The target was a PD-(D/E)XK endonuclease-like domain-containing protein from a Deltaproteobacteria bacterium.

Target sequence: MDFKKLKIITHQTEKPEKLRAKRKGIIVHKLLSLYTPKEDLKLILKKAFLSLGEKPQEWSEEELLKPVRKVLEREEIKRWFEKEALPELELVDQEGRLHRVDRLFVDQQEVWVIEFKIGEKSPEHIEQVEEYMRLLRDIFPDKHIRGALLYVESGELTLI

Starting minibinder: MKSLFFQPAPGVVAFNPRKVLENPNSPSPLSRGLDPDEQEKRLKKYLETPEFKKQFSELSPKQQKGMRKLLRREEREIERLRRRLERQ

Computed backbone of the complex, before any changes:
């Protein structure tokens, strides 16, 4: 066993700007998970801070809210936050495995699985959404199942 | 919501904790969804209902195990929230 590698790992510090970017992404993800058009976005941000144990004085409101407002101004995304949506839906499959869908939007003709991702694109993200879509086809056999990945930091939307 | 979990299709169990664990009649808009004592109380009450007990007993052994794991995770999340709020 190489104890020098273990020491490097245990004493390694990430750069402050990288740690802050990760925390920002987590806060924005939490904002989206809590978002409803019925509540003021500043109140939702305060709830996100309390839920995550983040201190409001460490953050600019506009730094956090700007990316959220930018994605929510797009009509194709905005509709997913209407009252027929189910945030953080838990599923237990036939094998007893747990799945948590970030957001499920149910319309008369369609069901959308929406996943919010922090960080870089990965093929695993597509595979995860495809798995949720398969489970949802059993639940909603008469509807068109659609998938979406929203990359929180860039605002990029990938349709599946 | 009338039920925290339901079986919308054969072999799939859905659980929607947010709708039952949150008190929509909370006296403060801020505390709505951020009250761990109320969440714990609501969860315990729901788990004691005849409806939950019947639905749980009809699950396969694998699904019962999964549902227990999910409920333990929810309890841990409530406790984490409590500790975070006490530090405020």
């Amino acid at each position: 066993m190489d104890f020098k590698k273990l020491k490097i790992i245990t004493h390694q510090t990430e750069k402050p700007e990288k740690l802050r970017a990760k925390r920002k992404g987590i806060i924005v993800h939490k904002l989206l998970s809590l978002y409803t058009p019925k509540e003021d976005l500043k109140l939702i941000l305060k709830k996100a801070f309390l839920s995550l144990g983040e201190k409001p004085q460490e953050w600019s409101e506009e730094e956090l809210l700007k990316p959220v407002r930018k994605v929510l101004e797009r009509e194709e995304i905005k509709r997913w936050f209407e009252k027929e949506a189910l945030p953080e839906l838990e599923l237990v499959d036939q094998e007893g495995r747990l799945h948590r869908v970030d957001r499920l939007f149910v319309d008369q003709q369609e069901v959308w699985v929406i996943e919010f991702k922090i960080g870089e694109k990965s093929p695993e993200h597509i595979e995860q959404v495809e798995e949720y879509m398969r489970l949802l086809r059993d639940i909603f056999p008469d509807k068109h199942i659609r998938g979406a990945l929203l990359y929180v930091e860039s605002g990029e939307l990938t349709l599946i | 919501m009338k039920s925290l979990f339901f079986q919308p299709a054969p072999g799939v169990v859905a659980f929607n904790p947010r709708k039952v664990l949150e008190n929509p009649n909370s006296p403060s808009p801020l505390s709505r969804g951020l009250d761990p004592d109320e969440q714990e109380k609501r969860l315990k009450k729901y788990l004691e209902t005849p409806e939950f007990k019947k639905q749980f007993s009809e699950l396969s052994p694998k699904q019962q195990k999964g549902m227990r794991k999910l409920l333990r995770r929810e309890e841990r999340e409530i406790e984490r929230l409590r500790r975070r709020l006490e530090r405020q």

All structures and effects on binding described here were computed, and none was measured in an experiment.

The first step changed phenylalanine 15 to isoleucine and glutamate 77 to phenylalanine, and came out behind the starting design in the prediction. On the binder's strand, Ile15 kept the backbone hydrogen bond to target Glu90 but lacked the ring's packing there. In the binder's fourth helix, Phe77 gave up a salt bridge with target Arg100 and lay against target Ser51. The binder also shifted, and either replacement could have been responsible.

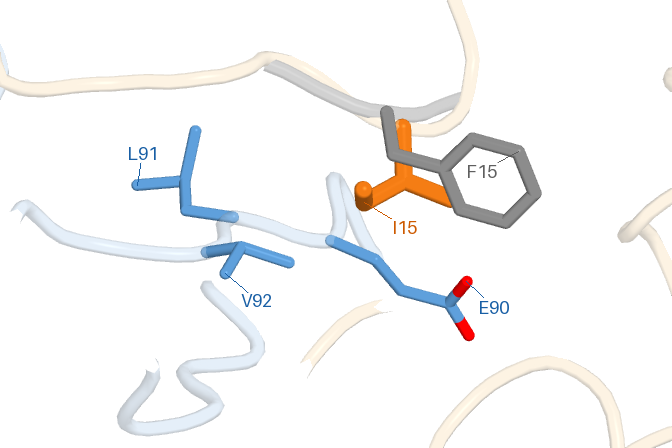
Phenylalanine 15 to isoleucine, with the old side chain in gray, the new one in orange, and target Glu90, Leu91 and Val92 in blue. Throughout, dashed lines are the polar contacts of just the one model drawn; some don't hold up in repeat predictions, and the text doesn't count them.

Proline 8 to isoleucine was predicted to diminish binding sharply. This binder loop residue moved from target Ile139 to Phe140, while binder Pro17 and Arg18 lost contacts farther along. Proline restricts the backbone, so a change in loop shape may have contributed, as may the fit of a branched side chain.

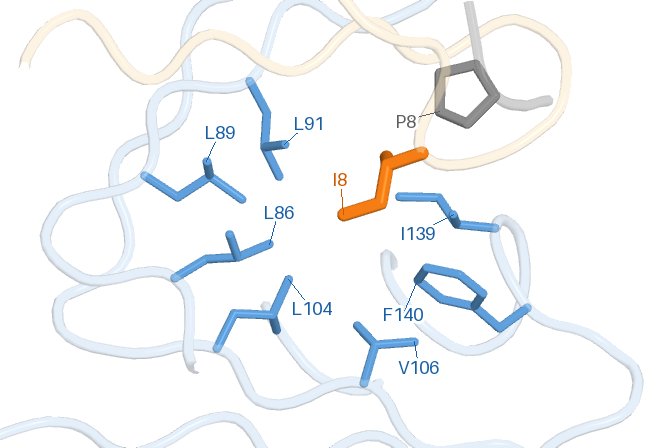
Proline 8 to isoleucine, with target residues including Leu89, Ile139 and Phe140.

Alanine 9 to glycine, leucine 70 to glutamate and leucine 85 to glycine together came out far behind in the prediction. No reliable binding arrangement emerged. Originally, binder Ala9 had rested on target Asp138 and Ile139, Leu70 on target Glu90 and Leu98, and Leu85 on target Leu50. Stripping off side chains and putting an acid beside Glu90 were both plausible costs.

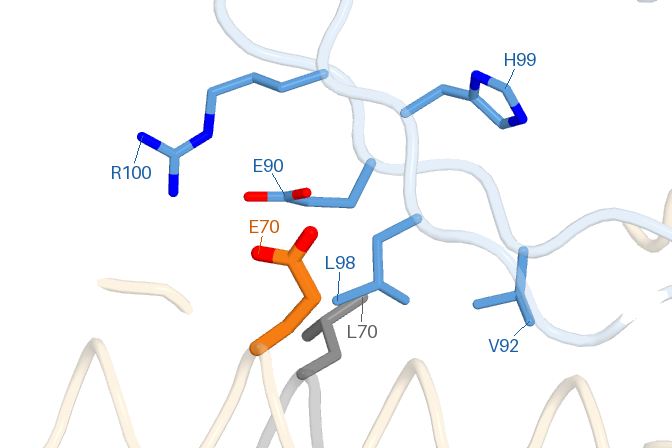
Leucine 70 to glutamate, overlaid on the earlier pose near target Glu90, Leu98 and Arg100.

Pairing proline 8 to asparagine with glutamine 63 to leucine was predicted to boost binding, and this design became the running best. Binder Asn8 had no stable contact, while Leu63, in the fourth helix, sat on target Val92 as the glutamine had. Binder Val12 and Ala14 gained packing against target Leu135 and Leu89, respectively. Leucine probably suited the nonpolar valine better, though neither replacement was tested alone. Evidently, proline was not essential at position 8.

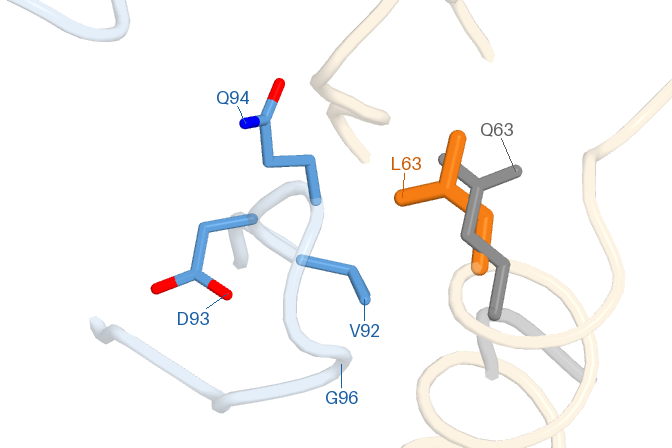
Glutamine 63 to leucine beside target Val92, Asp93, Gln94 and Gly96.

With leucine 30 to tryptophan and arginine 32 to tyrosine, the design fell behind the running best in the prediction. In this binder loop, Trp30 met target Lys38 and Glu39 instead of Leu43 and Lys46. Tyr32 kept neither the arginine's salt bridge to target Glu39 nor its backbone hydrogen bond to target Lys47. The aromatic pair seemed to unseat the loop.

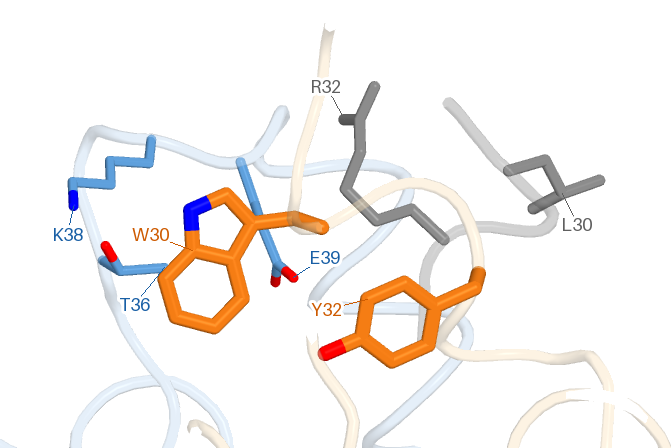
Leucine 30 to tryptophan and arginine 32 to tyrosine near target Thr36, Lys38 and Glu39, with the old binder overlaid on the new pose.

The next step combined valine 13 to alanine, leucine 34 to tyrosine and leucine 81 to tryptophan, and was predicted to diminish binding greatly. Binder Ala13 preserved the backbone pairing with target Val92, and Trp81 gained fuller contact with target Leu50 and Ser51. Binder Tyr34, however, left the leucine's site on target Lys47, Leu50 and Ser51. The large rings may have competed for the same patch.

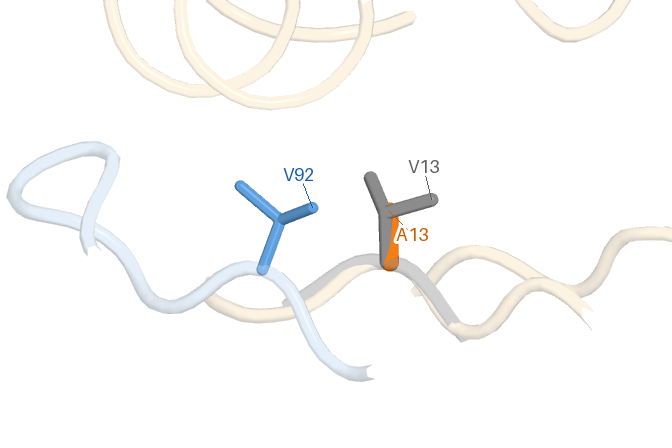
Valine 13 to alanine opposite target Val92.

Proline 17 to lysine left predicted binding about the same and was not kept. In the binder's first helix, proline had simply leaned on target Glu90, whereas lysine formed salt bridges with target Glu88 and Glu90. It also approached the positive target Arg100, which may have offset that attraction.

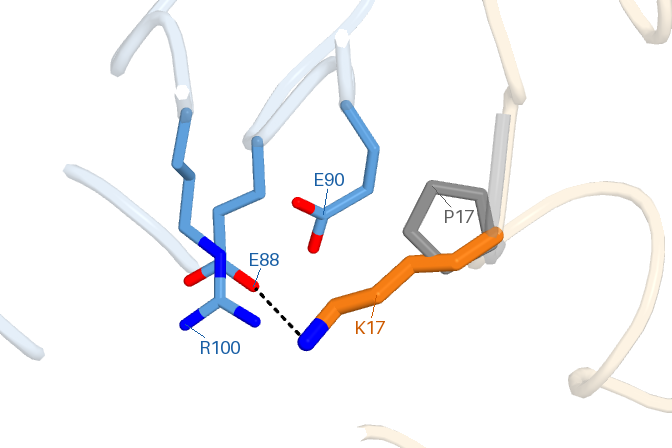
Proline 17 to lysine among target Glu88, Glu90 and Arg100.

Changing valine 12 to lysine, valine 13 to phenylalanine and alanine 14 to serine put the design far behind in the prediction. The binder could not be placed with confidence. Its Val12 had touched target Leu135 and Ile139, and its Ala14 target Leu89, so charged or polar groups were probably a poor match. The added bulk at position 13 could also have mattered.

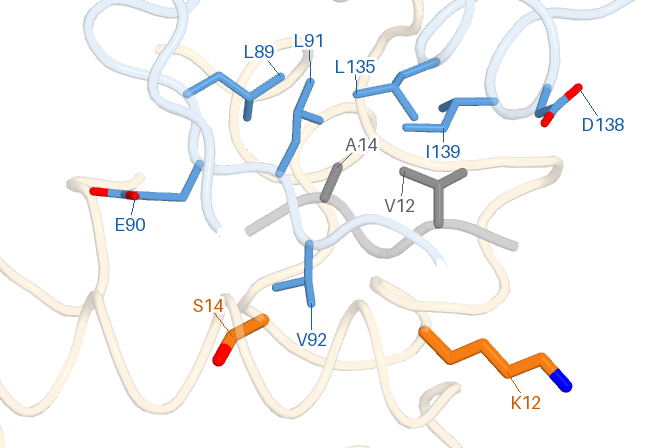
Valine 12 to lysine and alanine 14 to serine, overlaid on the earlier pose near target Leu89, Leu135 and Ile139.

Arginine 18 to leucine, proline 29 to alanine and leucine 85 to arginine were jointly predicted to diminish binding. Binder Leu18 stayed on target Pro87 but could not hydrogen-bond to the backbone of target Ser33. Ala29 exchanged a backbone hydrogen bond with target Lys47 for packing on target Leu43, and Arg85 only grazed target Leu50, which the leucine had covered. A looser loop or lost nonpolar contact might explain the result.

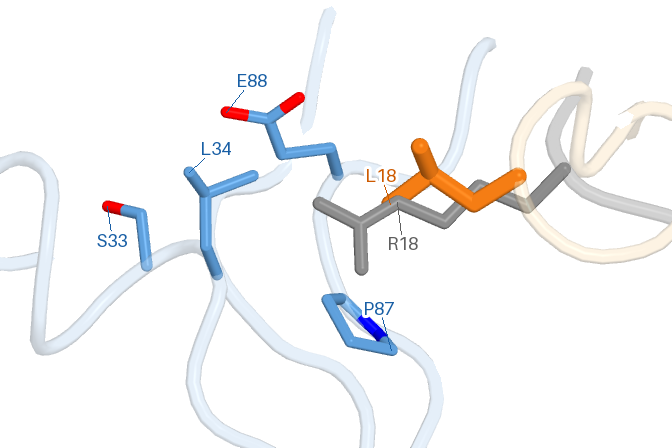
Arginine 18 to leucine near target Ser33, Leu34, Pro87 and Glu88.

Leucine 30 to alanine came out about level in the prediction, so the running best stood. The short side chain lost contact with target Lys46 and hardly reached target Leu43, while binder Leu34 moved onto Lys46 and binder Leu81 onto target Leu50. Either the leucine contributed little or this rearrangement compensated.

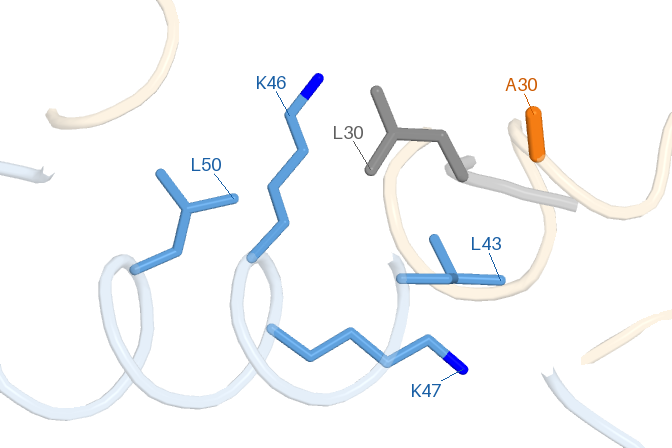
Leucine 30 to alanine facing target Leu43, Lys46, Lys47 and Leu50.

Leucine 4 to alanine came out ahead in the prediction and was carried forward. Near the binder's N-terminus, Leu4 had touched target Leu86, whereas Ala4 had no lasting contact. Meanwhile, binder Phe6 settled on target Leu89 and Ile139, and binder Asn8 also reached Ile139. Trimming the side chain may have let its neighbours lie more favourably.

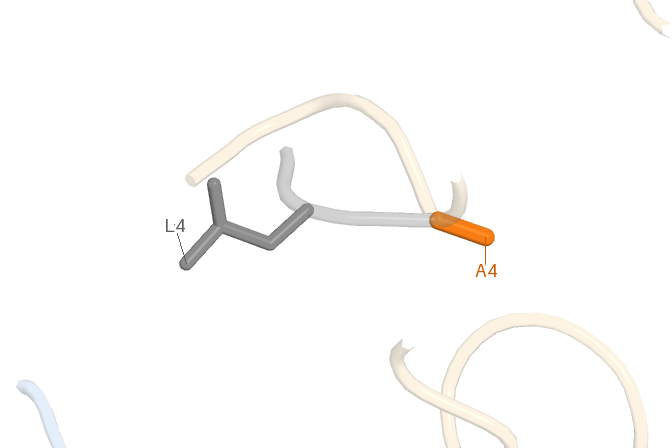
Leucine 4 to alanine, with the old binder overlaid on the new pose and no target residue close enough to draw.

Alanine 14 to aspartate with leucine 30 to methionine was predicted to diminish binding severely. Binder Asp14 lost the alanine's contact with target Leu89, and Met30 left target Leu43, Lys46 and Leu50. The binder shifted, and its Gly11 lost a backbone hydrogen bond with target Gln94. Since position 30 had tolerated alanine, a charge facing Leu89 was the likelier cause, though it was not isolated.

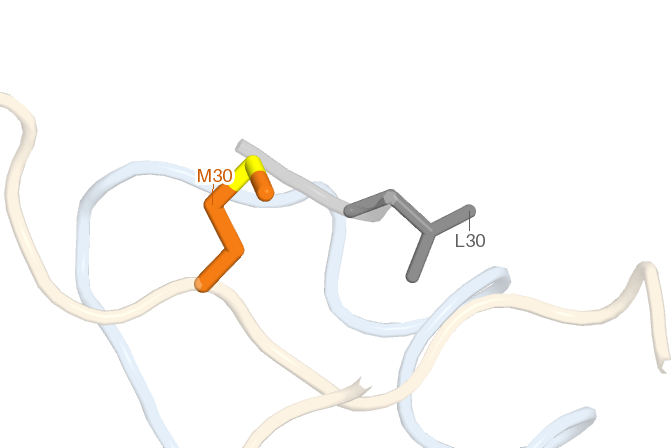
Leucine 30 to methionine, with the old binder overlaid on the new pose and no target residue within drawing range.

Predicted binding was essentially unchanged by leucine 70 to methionine, and leucine stayed. Both residues reached from the binder's fourth helix to target Glu90 and Leu98, consistent with a flexible nonpolar side chain of similar size filling the same space.

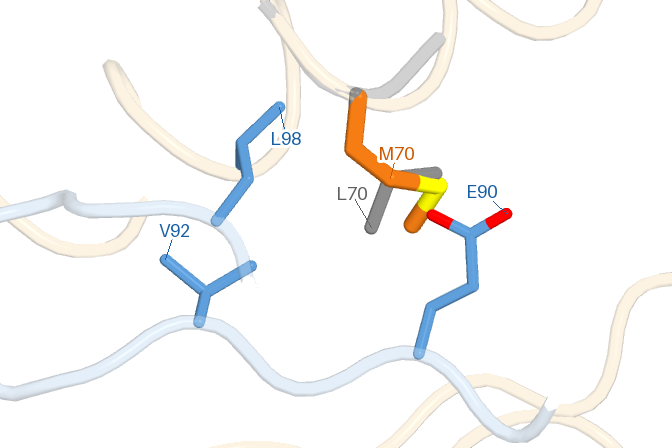
Leucine 70 to methionine beside target Glu90, Val92 and Leu98.

A step with alanine 14 to lysine, asparagine 16 to isoleucine and glycine 66 to alanine came out far behind in the prediction. It yielded no dependable model of the complex. Binder Ala14 had sat against target Leu89, Asn16 had brushed target Leu86 and Leu89, and Gly66 had skimmed target Val92, Gly96 and Leu98. Charge at position 14 was again a suspect, as was crowding where the glycine had been.

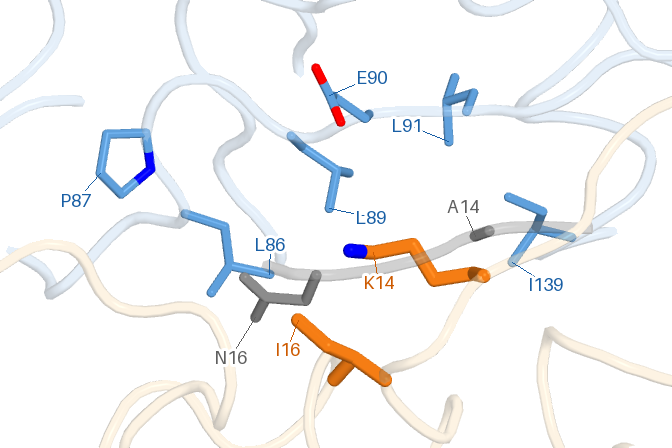
Alanine 14 to lysine and asparagine 16 to isoleucine near target Leu86, Leu89 and Ile139.

Proline 10 to glycine, proline 17 to lysine and lysine 62 to glutamate were together predicted to boost binding, and all entered the running best. Binder Lys17 again bridged target Glu88 and Glu90, while Glu62 stayed against target Glu95 without the former salt bridge. Gly10 lightly touched target Gln94, and its loop rearranged: binder Asn8 and Val12 gained hydrogen bonds with target Asp138 as Gly11 lost its bond to Gln94. Because Lys17 alone had been neutral earlier, loop flexibility was a plausible contributor, but the credit could not be assigned.

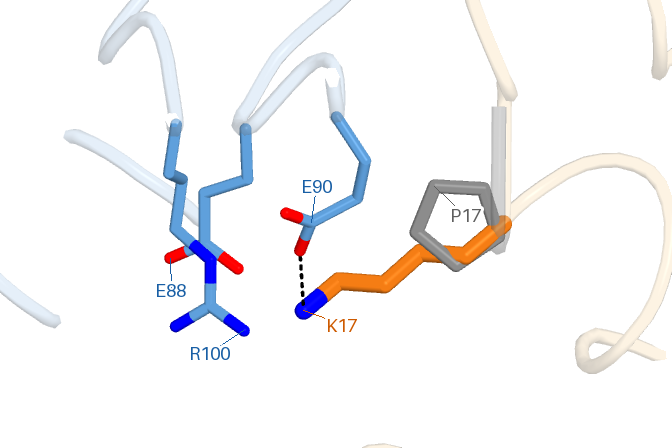
Proline 17 to lysine beside target Glu88, Glu90 and Arg100.

Lysine 17 to isoleucine plus leucine 70 to isoleucine fell far behind in the prediction. Binder Ile17 lost the salt bridges and scarcely reached target Glu90, while Ile70 retained contact with target Glu90 and Leu98. Lost charge may not have been the whole story, since proline had once served about as well as lysine. Isoleucine branches close to the backbone and might have fitted either helix poorly.

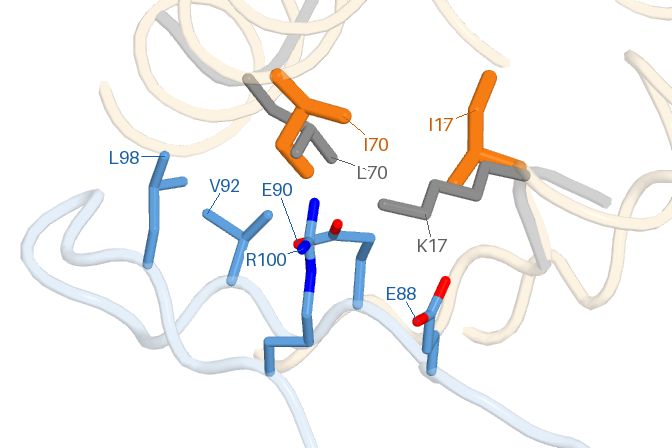
Leucine 70 to isoleucine and lysine 17 to isoleucine around target Glu88, Glu90 and Leu98.

On its own, arginine 18 to leucine made no appreciable difference to predicted binding and was not adopted. Leucine kept the contact with target Pro87 while giving up the hydrogen bond to target Ser33 and the salt bridge to target Glu88. Those polar contacts seemed dispensable, suggesting that the earlier setback involving this replacement owed more to binder positions 29 or 85.

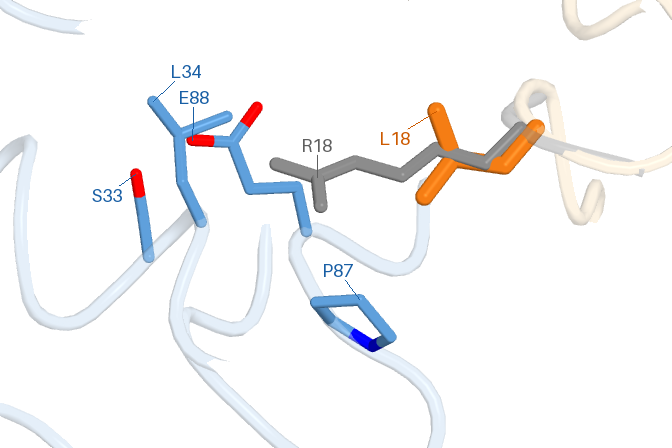
Arginine 18 to leucine alongside target Ser33, Pro87 and Glu88.

Glutamate 62 to glycine with glutamine 88 to arginine was predicted to diminish binding. Binder Gly62 only skimmed the target loop around Glu95, where glutamate had packed. At the binder's C-terminus, Arg88 made glancing contact with target Leu50 and Lys55 in place of glutamine's firmer contact with Leu50. Reduced packing, or glycine's tendency to loosen a helix, could have accounted for the drop.

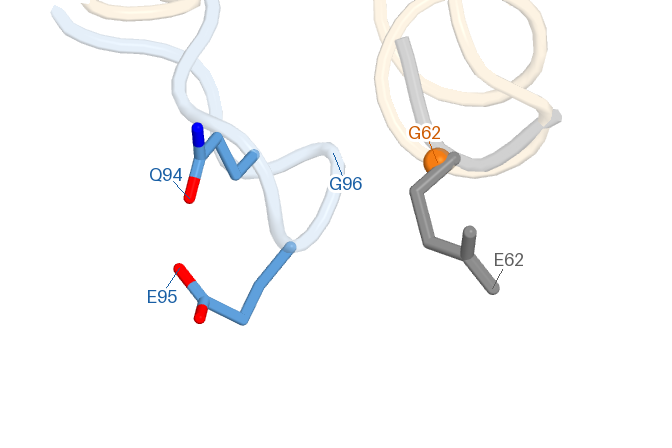
Glutamate 62 to glycine near target Gln94, Glu95 and Gly96.

The best design overall came out far ahead of the start in the prediction, with a confidently modelled interface. It carried leucine 4 to alanine, proline 8 to asparagine, proline 10 to glycine, proline 17 to lysine, lysine 62 to glutamate and glutamine 63 to leucine.

Final sequence: MKSAFFQNAGGVVAFNKRKVLENPNSPSPLSRGLDPDEQEKRLKKYLETPEFKKQFSELSPELQKGMRKLLRREEREIERLRRRLERQ

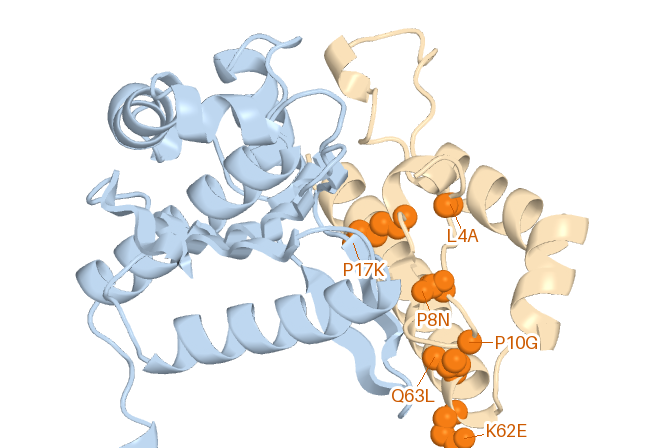
The final complex, with the target in pale blue, the binder in pale orange and the side chains that differ from the start as orange spheres.

For this target, the predictions favoured a binder strand whose Val13 and Phe15 paired through the backbone with target Val92 and Glu90. Alongside it they favoured nonpolar side chains, with Val12 against target Leu135 and Ile139 and a small Ala14 against target Leu89. In the binder's fourth helix, the preferred pattern was leucine at 63 on target Val92, leucine or methionine at 70 on target Leu98, Arg73 paired with target Glu90, and Glu74 and Glu77 paired with target Arg100. Binder Leu34 and Leu85 covered target Leu50, and Arg32 reached target Glu39.

The predictions also preferred alanine to leucine at binder position 4, and tolerated proline or lysine at 17, leucine at 18 and alanine at 30. They argued against isoleucine at 8 and, with the caveat that these came in combined steps, against polar or charged residues at 12 and 14, an acid at 70, isoleucines at 17 and 70, and large aromatic residues in the loop from 30 to 34.